Side-chain changes in a nanobody designed against a YdhG-like domain-containing protein

The target was a YdhG-like domain-containing protein, with the sequence: MTPTALPPITDPIGDYIAAQSVDMQPRLYEVYQAIASVLPDATEKMSYGIPTFWQGRNLIHFAAFTRHIGIYPGSKAIEAFNDRLTEYKTSKGTIQIPNDKPLPLGLIKELAQWSKEHNAR

The starting nanobody, numbered sequentially along its chain, was: EVQLVESGGGLVQPGGSLTLSCAASGSISDYDSLAWYRQAPGKKRELVAGILFYPDLVYADSVKGRFTISRDNAKNSVYLQMNSLRAEDTAVYYCAVFRDDPDGKEHWGQGTLVTVSS

Structure prediction before any mutation:
Amino acid sequence: MTPTALPPITDPIGDYIAAQSVDMQPRLYEVYQAIASVLPDATEKMSYGIPTFWQGRNLIHFAAFTRHIGIYPGSKAIEAFNDRLTEYKTSKGTIQIPNDKPLPLGLIKELAQWSKEHNAR
Amino acid sequence: EVQLVESGGGLVQPGGSLTLSCAASGSISDYDSLAWYRQAPGKKRELVAGILFYPDLVYADSVKGRFTISRDNAKNSVYLQMNSLRAEDTAVYYCAVFRDDPDGKEHWGQGTLVTVSS
């Protein structure tokens, strides 16, 4: 397993991003790169029809919507980060990042890292 | 293990409507994500509509405003209402259910064919 400076997009997640609107593709790639940078040992695949990082368990997903990107680190991560997510719409295991707000790449990395530390096998 | 059976497919004219049903052999209330996918000949399976990690509703751009996904836990069923059908909607449609737990499993139906043609 060889680390890289910029993890490549795998075929399933790359195919997903390429199928989204051209305007959203750079933004989705940034989300992908942020998550991949902290999950170098995770398998990149599709689950639920959306991009997924898996390491013995599903760690985190993301998906594009018309007006936001959905980030799905799971319910335990959402609970643990509750005070830091007040500016976003959230649900049990999700956070919505509006397309007209800056990407919180640092927060996304922390959510991914948290899920790895607590759920990875 | 839940088993899923799709029904409601068939031949329909452009502009027509169909309702697809997905009946589960067991309770679907334990599943957080329910979705419909489709696969046209020679193409990859694509997400059509989903209820992801309750309550996020997702629709492919090509079906927004025309298709509606829903669930009925009492009947253990997932539905896809398809209106204003077009030739490009021709595909085998698959139902799937997923859990939002780290060990979650995916369950898929066998598919139902929808043909939109004059």
């Amino acid at each position: 397993m060889t680390p890289t400076a910029l993890p490549p997009i795998t075929d399933p997640i790359g195919d997903y991003i390429a199928a989204q609107s051209v305007d959203m593709q750079p933004r989705l790639y940034e989300v992908y790169q942020a998550i991949a940078s902290v999950l170098p040992d995770a398998t990149e695949k599709m689950s639920y029809g959306i991009p997924t990082f898996w390491q013995g368990r599903n760690l985190i997903h993301f998906a594009a919507f018309t007006r936001h990107i959905g980030i799905y680190p799971g319910s335990k991560a959402i609970e643990a980060f509750n005070d830091r997510l007040t500016e976003y719409k959230t649900s049990k295991g999700t956070i919505q990042i509006p397309n007209d707000k800056p990407l919180p790449l640092g927060l996304i990395k922390e959510l991914a890292q948290w899920s790895k530390e607590h759920n990875a096998r | 293990e839940v088993q899923l059976v799709e029904s409601g497919g068939g031949l329909v004219q452009p502009g027509g409507s169909l309702t697809l049903s997905c009946a589960a052999s067991g309770s679907i209330s334990d599943y957080d994500s329910l979705a419909w996918y489709r696969q046209a000949p020679g193409k990859k399976r694509e997400l059509v509509a989903g209820i992801l990690f309750y309550p996020d509703l997702v629709y492919a751009d090509s079906v927004k405003g025309r298709f509606t996904i829903s669930r009925d836990n009492a009947k253990n069923s997932v539905y896809l209402q398809m209106n204003s059908l077009r030739a490009e909607d021709t595909a085998v449609y698959y139902c799937a259910v997923f859990r939002d737990d780290p060990d979650g499993k995916e369950h898929w139906g066998q598919g139902t064919l929808v043909t939109v043609s004059s």

All structures and binding outcomes described here were computational predictions, and none was measured.

1. The binder was changed by Asp56Gln in CDR2 and Pro102Glu in CDR3, with no net effect on predicted binding. Asp56 had hydrogen-bonded to target Tyr72 and Gln96, whereas the longer, neutral glutamine lay against target Phe65 and bonded to His68. Pro102 had rested on target Arg57, but the glutamate found no lasting partner. The new contacts may have offset those lost, and the starting design remained the parent sequence.

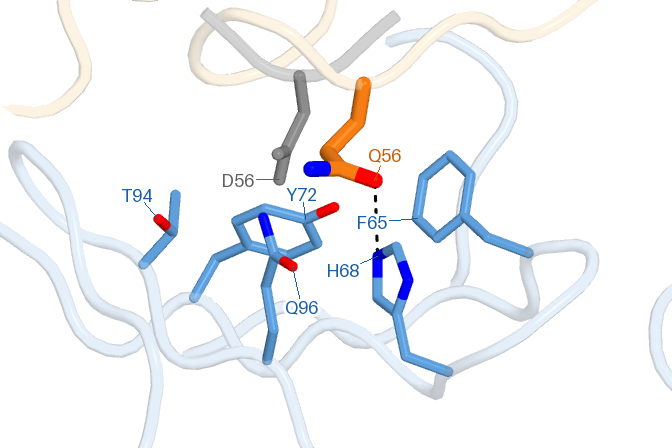
Asp56Gln is shown with the old side chain in gray, the new one in orange, and target Phe65, His68, Tyr72, Thr94 and Gln96 in blue. Dashes in these pictures mark polar contacts in a single prediction; some don't hold up in repeat predictions, and the text doesn't count them.

2. Under Phe53Ile and Pro55Met, both in CDR2, the modelled interface became weaker. Phe53 had sat among target Tyr48, Ile50, His61, Tyr72 and Thr94, while Pro55 only grazed target Ser91. The mutant could not be placed reliably and was set aside. Isoleucine may have been too small to replace a flat ring in these aromatic surroundings, although losing the rigidity of proline could also have contributed.

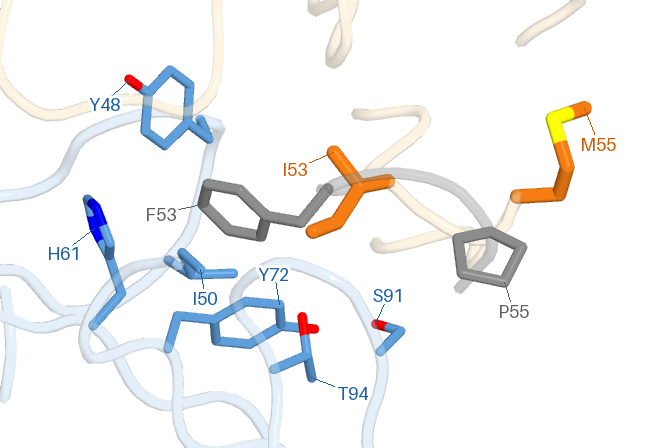
Phe53Ile and Pro55Met are shown with target Tyr48, Ile50, His61, Tyr72, Ser91 and Thr94.

3. Leu57Lys in CDR2 and Gly104Asn in CDR3 were flagged for a large gain in predicted affinity. Position 57 only brushed target Phe65 before and after, and Asn104 came lightly against target Tyr48, Arg57 and Asn58, where glycine had made no steady contact. The binder also shifted: its Phe53 backbone bonded to target Ser91, Asp56 packed against target Tyr72, and Asp100 bonded to target Tyr48. The benefit may therefore have been indirect, and neither change could be credited alone. Both entered the parent sequence.

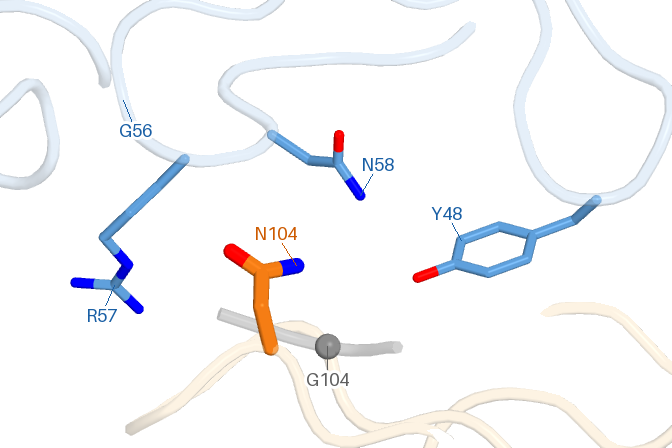
Gly104Asn is shown beside target Tyr48, Gly56, Arg57 and Asn58.

4. Once Leu52Thr was introduced in CDR2, the nanobody was predicted to be a far weaker binder. Leu52 had packed against target Tyr48 and Ile50, and the mutant had no dependable binding geometry. The shorter, more polar threonine probably could not cover this hydrophobic patch. Leucine was retained.

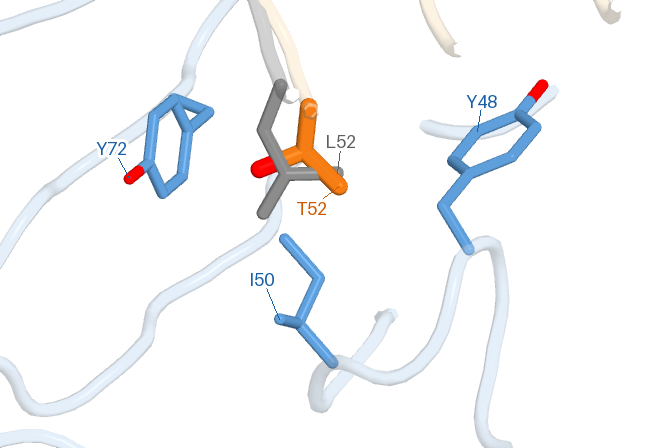
Leu52Thr is shown with target Tyr48, Ile50 and Tyr72.

5. Against the parent sequence, the Ser33Val mutant won by a wide margin on predicted affinity. This CDR1 position touched target Tyr48 in both forms, but valine replaced a hydroxyl with a branched hydrocarbon surface that plausibly suited the ring better. Binder Leu52 and Phe53 gave up their own contacts with that tyrosine, suggesting that how well it was covered mattered more than how many residues reached it. Val33 was carried forward.

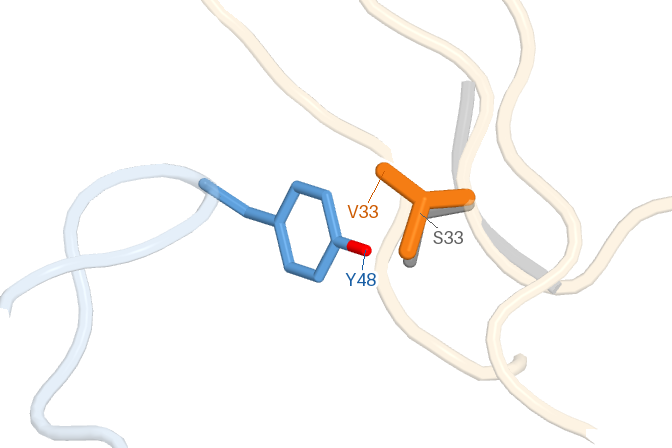
Ser33Val is shown next to target Tyr48.

6. The Lys105Val mutant was assessed next, and its computed binding was on par with that of the parent sequence. Neither residue at this CDR3 position engaged the target steadily, which probably explained why removing the charge mattered little. The salt bridge to target Arg57 passed from binder Asp101 to Asp103. The change was not kept.

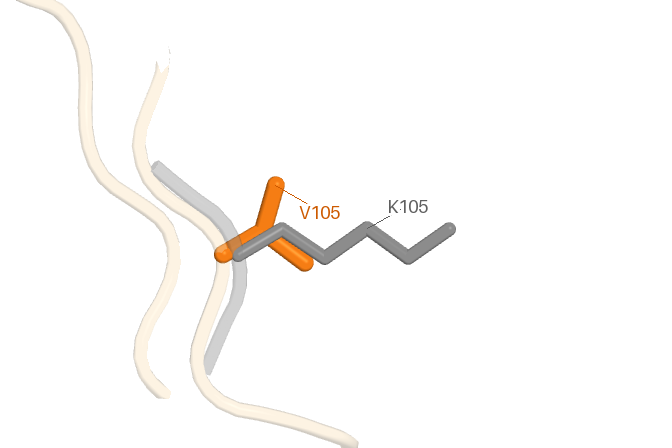
Lys105Val is shown with no target residue near enough to be drawn.

7. The binder was changed by Lys57Leu and Asn104Asp, and no net effect on predicted binding followed. Position 57 stayed at the fringe of target Phe65. Asp104 settled against target Arg57, which asparagine had only skimmed, but binder Asp101 lost its salt bridge to that arginine. One acidic residue may simply have taken over from another. The parent sequence was unchanged.

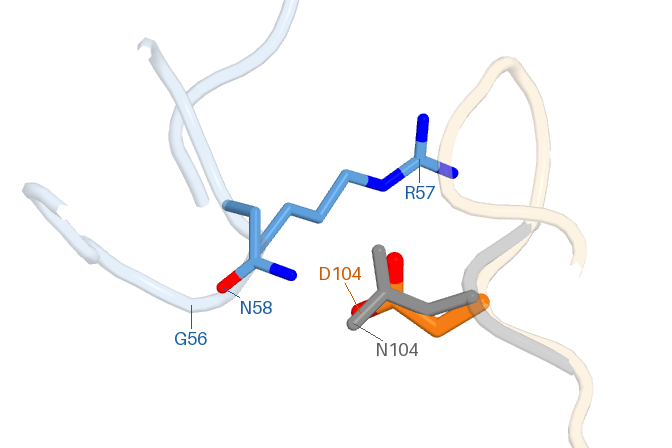
Asn104Asp is shown with target Gly56, Arg57 and Asn58.

8. Under Tyr54Phe and Lys57Asn in CDR2, the predicted interface became much weaker. The backbone of Tyr54 had bonded to target Ser91 and Thr94. Phe54 instead lodged among target Ile50, Ala63, Phe65, Gly70, Ile71, Tyr72 and Thr94, and binder Phe53 lost its own backbone bonds to Ser91 and Thr94. Position 57 remained marginal. Without its hydroxyl, the ring may have entered a hydrophobic site and pulled the loop out of register, though a contribution from Asn57 could not be excluded. Both changes were discarded.

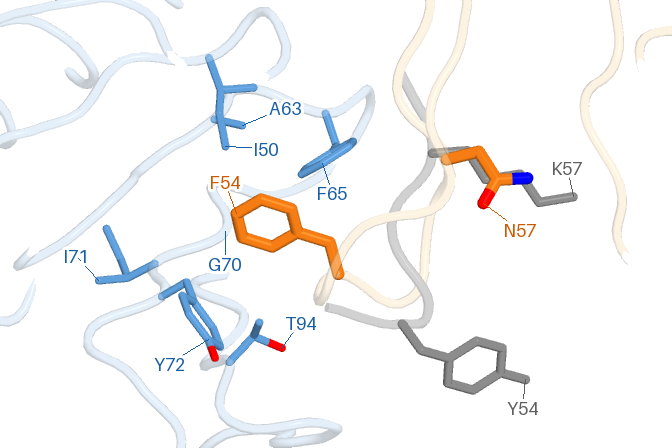
Tyr54Phe and Lys57Asn are shown with target residues including Ile50, Phe65, Tyr72 and Thr94.

9. Asp101His in CDR3 was flagged as making little difference to predicted affinity. The aspartate had formed a salt bridge with target Arg57 and a hydrogen bond with Ser75. Histidine bonded to the backbone of target Asn58 and lay against Gly74, apparently an even exchange, which suggested that a negative charge was not essential here. The parent sequence kept Asp101.

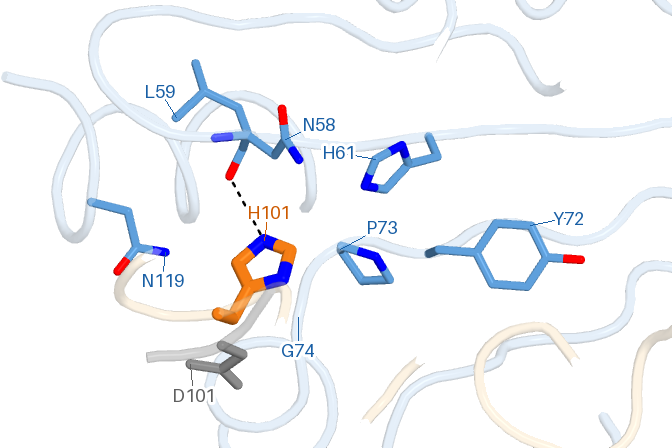
Asp101His is shown with target residues including Asn58, His61, Tyr72 and Gly74.

10. Once Asn104Gly was introduced, the nanobody was modelled as neither a tighter nor a weaker binder. The glancing contacts with target Arg57 and Asn58 disappeared, while binder Asp100 gained packing against target His61. The asparagine side chain thus seemed dispensable in this background, despite having arrived with the gain in mutant 3. It nevertheless stayed in the parent sequence.

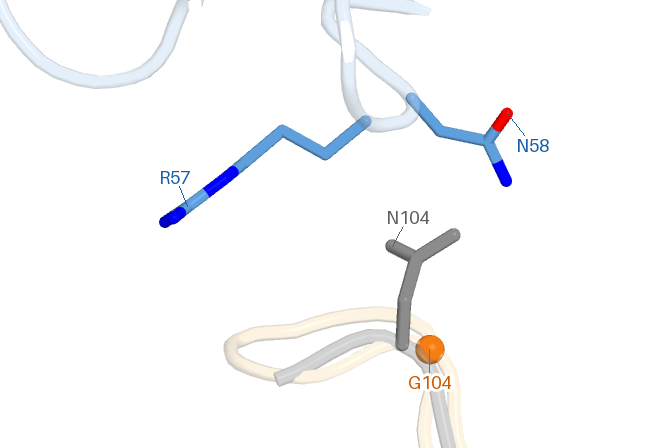
Asn104Gly is shown beside target Arg57 and Asn58.

11. Against the parent sequence, the mutant carrying Phe53Glu and Asp100Trp lost on predicted affinity. Glu53 bonded to target Ser91 but lacked the ring's packing against His61, Tyr72 and Gly93. In CDR3, Asp100 had hydrogen-bonded to target Tyr48, Asn58 and His61, and through its backbone to Arg57. Tryptophan made none of these bonds and covered the surface Phe53 had vacated. The binder shifted, and its Tyr54 lost the backbone bonds to target Ser91 and Thr94. The relocated aromatic packing apparently did not make up for the lost polar network, and neither change was kept.

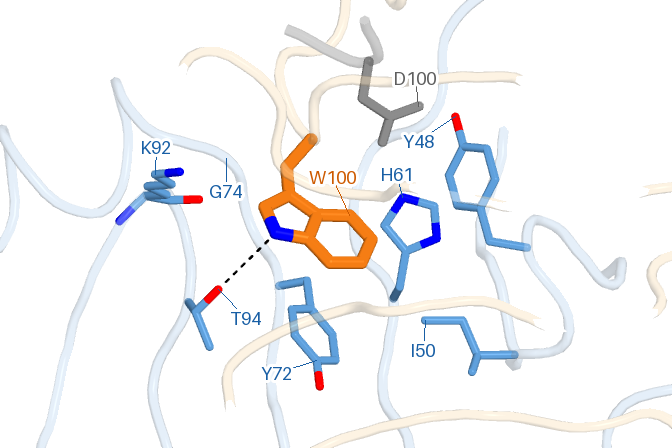
Asp100Trp is shown with target residues including Tyr48, Ile50, His61 and Tyr72.

12. The mutant combining Val33Ile and Pro102Val had computed binding level with that of the parent sequence. Isoleucine preserved the packing against target Tyr48, as would be expected of another branched hydrophobic residue. Val102 only grazed target Arg57 and Arg121, losing the backbone bond that proline had made to Arg57, and the salt bridge from binder Asp101 also lapsed. These links to the arginine appeared to carry little weight. The parent sequence stood.

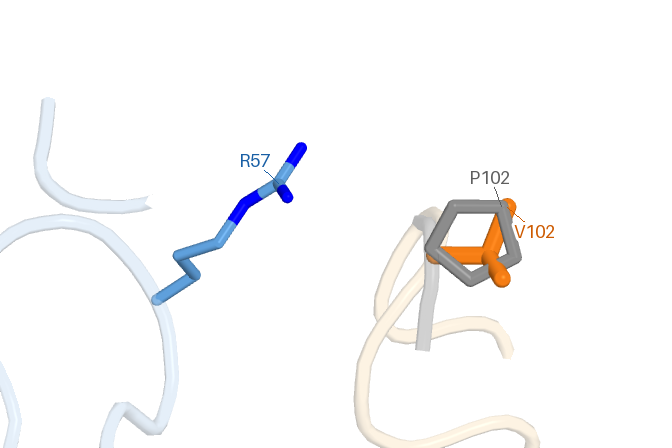
Pro102Val is shown next to target Arg57.

13. The binder was changed by Leu52Pro and Asp100Pro, and a severe impairment of predicted binding followed. Position 52 moved from target Ile50 to Phe65, while Pro100 lay against target Tyr48, His61 and Tyr72 without the aspartate's hydrogen bonds. In the shifted complex, binder Phe53 lost its hold on target His61, Ser91 and Gly93, and binder Arg99 approached the like charge of target Lys92. Either proline could have distorted the backbone, and both were rejected.

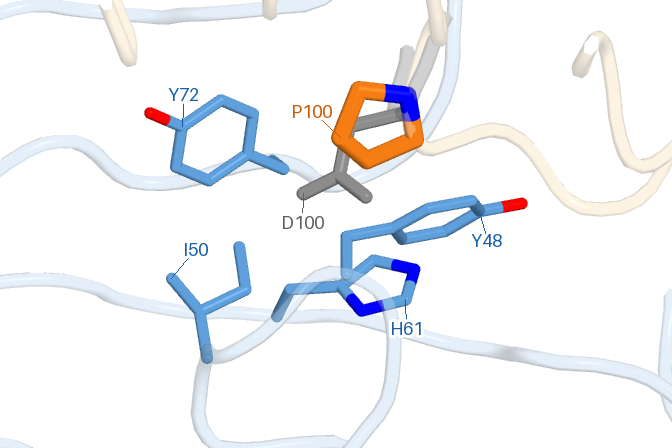
Asp100Pro is shown with target Tyr48, Ile50, His61 and Tyr72, with the old binder laid onto the new pose.

14. Under Asp100His and Asp101Ser, the modelled interface became weaker. His100 still bonded to target Tyr48 and Asn58, but no longer to His61 or Arg57. Ser101 surrendered the links to target Arg57 and Ser75 and scarcely reached Lys76. Since position 101 had tolerated histidine, the thinner network at position 100 was a plausible cause, although serine or the removal of both charges might also have been responsible. Both aspartates were retained.

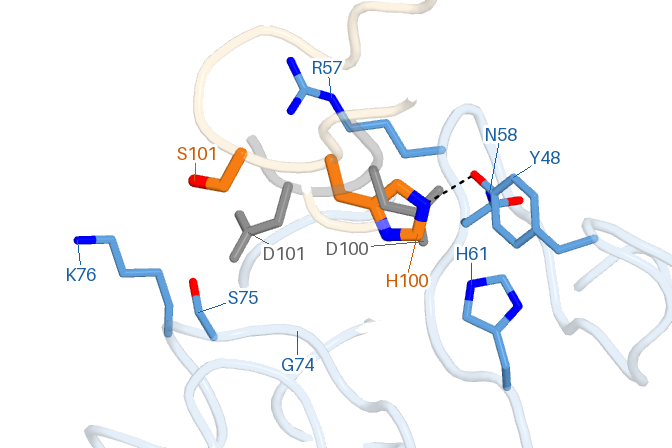
Asp100His and Asp101Ser are shown with target Tyr48, Arg57, Asn58, His61, Gly74, Ser75 and Lys76.

15. Leu52Arg was flagged for a large loss of predicted affinity. Leucine had rested against target Ile50, and the mutant could not be positioned with any certainty. A long, charged side chain is costly to bury beside a hydrocarbon surface, so this result, like that for threonine, pointed to a need for a well-fitting nonpolar residue. The change was dropped.

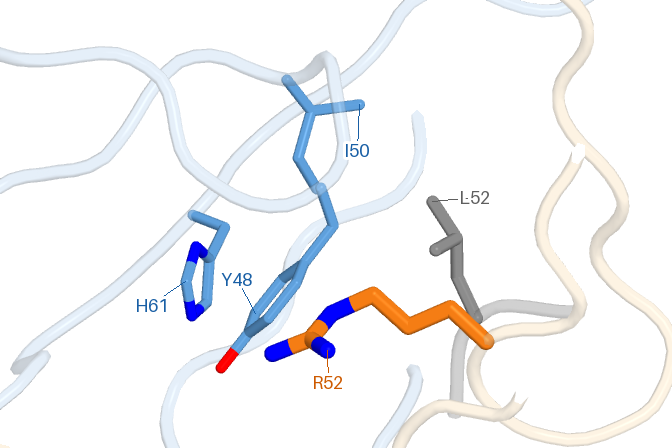
Leu52Arg is shown with target Tyr48, Ile50 and His61, with the mutant laid onto the pose of the parent sequence.

16. Once Val33Gly and Phe53Trp were introduced, the nanobody was expected to bind far more weakly. Gly33 no longer reached target Tyr48. Trp53 preserved the packing against target His61, Tyr72 and Gly93 but lost the backbone bond to Ser91. Hydrogen bonds from binder Tyr54, Asp56 and Asp100 to target Thr94, Gln96 and Tyr48, respectively, also disappeared. A gap beside the tyrosine, crowding by the larger ring, or both could have been responsible. Neither change was adopted.

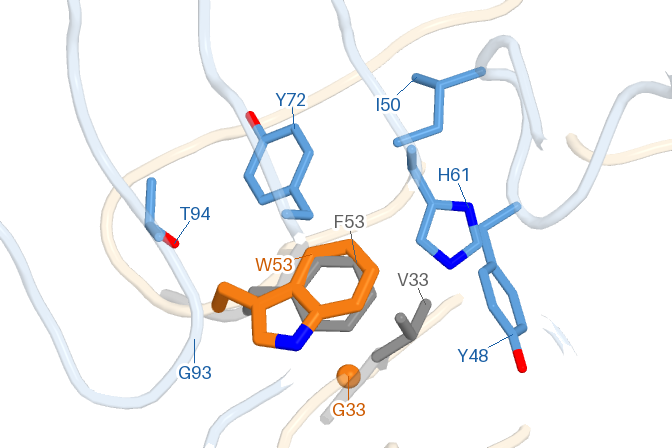
Phe53Trp and Val33Gly are shown with target Tyr48, Ile50, His61, Tyr72, Gly93 and Thr94.

17. Against the parent sequence, the mutant with Lys57Leu and Asp100Thr lost on computed affinity. Position 57 again just brushed target Phe65. Thr100 kept packing against target Tyr48 but made none of the aspartate's hydrogen bonds, and binder Asp101 lost its salt bridge to target Arg57. Because Leu57 had been tolerated in mutant 7, the threonine was the likelier cause. The parent sequence was retained.

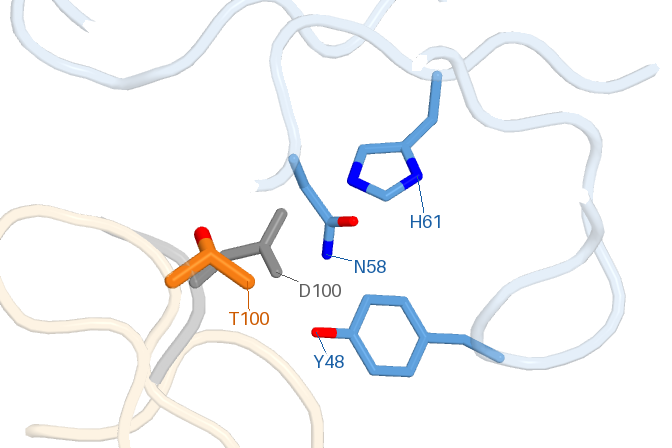
Asp100Thr is shown with target Tyr48, Asn58 and His61.

18. The mutant pairing Val33Asp in CDR1 with Phe98Ile in CDR3 had predicted binding far weaker than that of the parent sequence. Both original residues had packed against target Tyr48, and no reliable arrangement of the complex emerged without them. Placing a carboxylate beside that ring while removing an aromatic partner probably spoiled its nonpolar surroundings, although the two effects could not be separated. The mutant was set aside.

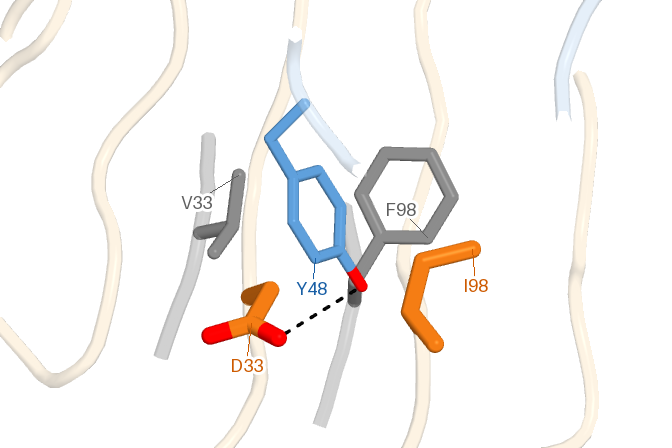
Val33Asp and Phe98Ile are shown beside target Tyr48.

19. The binder was changed by Tyr54Gly and Pro102Gly, and an enhancement of predicted binding followed. Gly54 only skimmed target Ser91 and Thr94, to which the tyrosine's backbone had bonded, while Gly102 preserved the backbone bond to target Arg57. Binder Phe53, Asp100 and Asp101 gained packing against target Tyr48, His61 and Gly74, respectively, although Asp101 lost its salt bridge. The flexibility of glycine may have let neighbouring residues settle more closely, but neither change was tested alone. Both were kept.

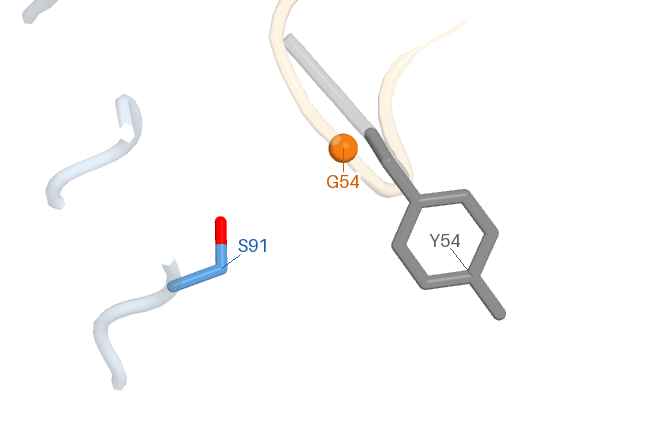
Tyr54Gly is shown next to target Ser91.

Mutant 19 was the best design overall, differing from the start by Ser33Val, Tyr54Gly, Leu57Lys, Pro102Gly and Gly104Asn. Its interface was modelled with confidence, and its predicted binding ranked far above that of the starting nanobody.

Its sequence was: EVQLVESGGGLVQPGGSLTLSCAASGSISDYDVLAWYRQAPGKKRELVAGILFGPDKVYADSVKGRFTISRDNAKNSVYLQMNSLRAEDTAVYYCAVFRDDGDNKEHWGQGTLVTVSS

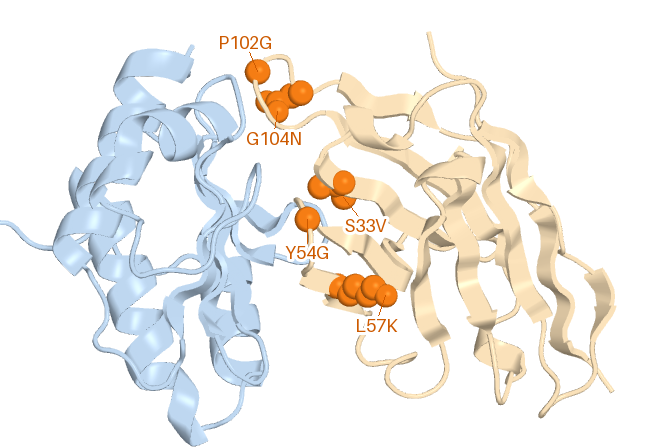
The whole final complex is shown with the target in pale blue, the binder in pale orange, and side chains that differ from the start as orange spheres.

Taken together, the predictions favored a binder that covered target Tyr48 and Ile50 with nonpolar side chains. The clearest evidence came from single changes, which supported valine at binder position 33 and leucine at 52. Paired changes suggested that isoleucine also served at 33, and supported phenylalanine both at 98, against target Tyr48, and at 53, against target His61, Tyr72 and Gly93.

Beside this core, the predictions favored aspartate at binder position 100, hydrogen-bonded to target Tyr48, Asn58 and His61. Every mutant that replaced it fared worse, though each carried a second change. They also favored a CDR2 conformation that kept the Phe53 backbone bonded to target Ser91 and Thr94, and glycines at 54 and 102 when introduced together. Binder Asp56 bonded to target His68, Tyr72 and Gln96 in the final model, although glutamine had been tolerated in an early pairing. Binder positions 57, 101, 102, 104 and 105 accepted some variation, and no particular salt bridge to target Arg57 appeared necessary.

The predictions disfavored polar or charged residues at binder position 52, and mutants that put glycine or aspartate at 33, proline at 52 and 100, or a replacement for phenylalanine at 53. They also disfavored extra hydrophobic packing, as seen with Phe54 or Trp100, when it came at the expense of established hydrogen bonds.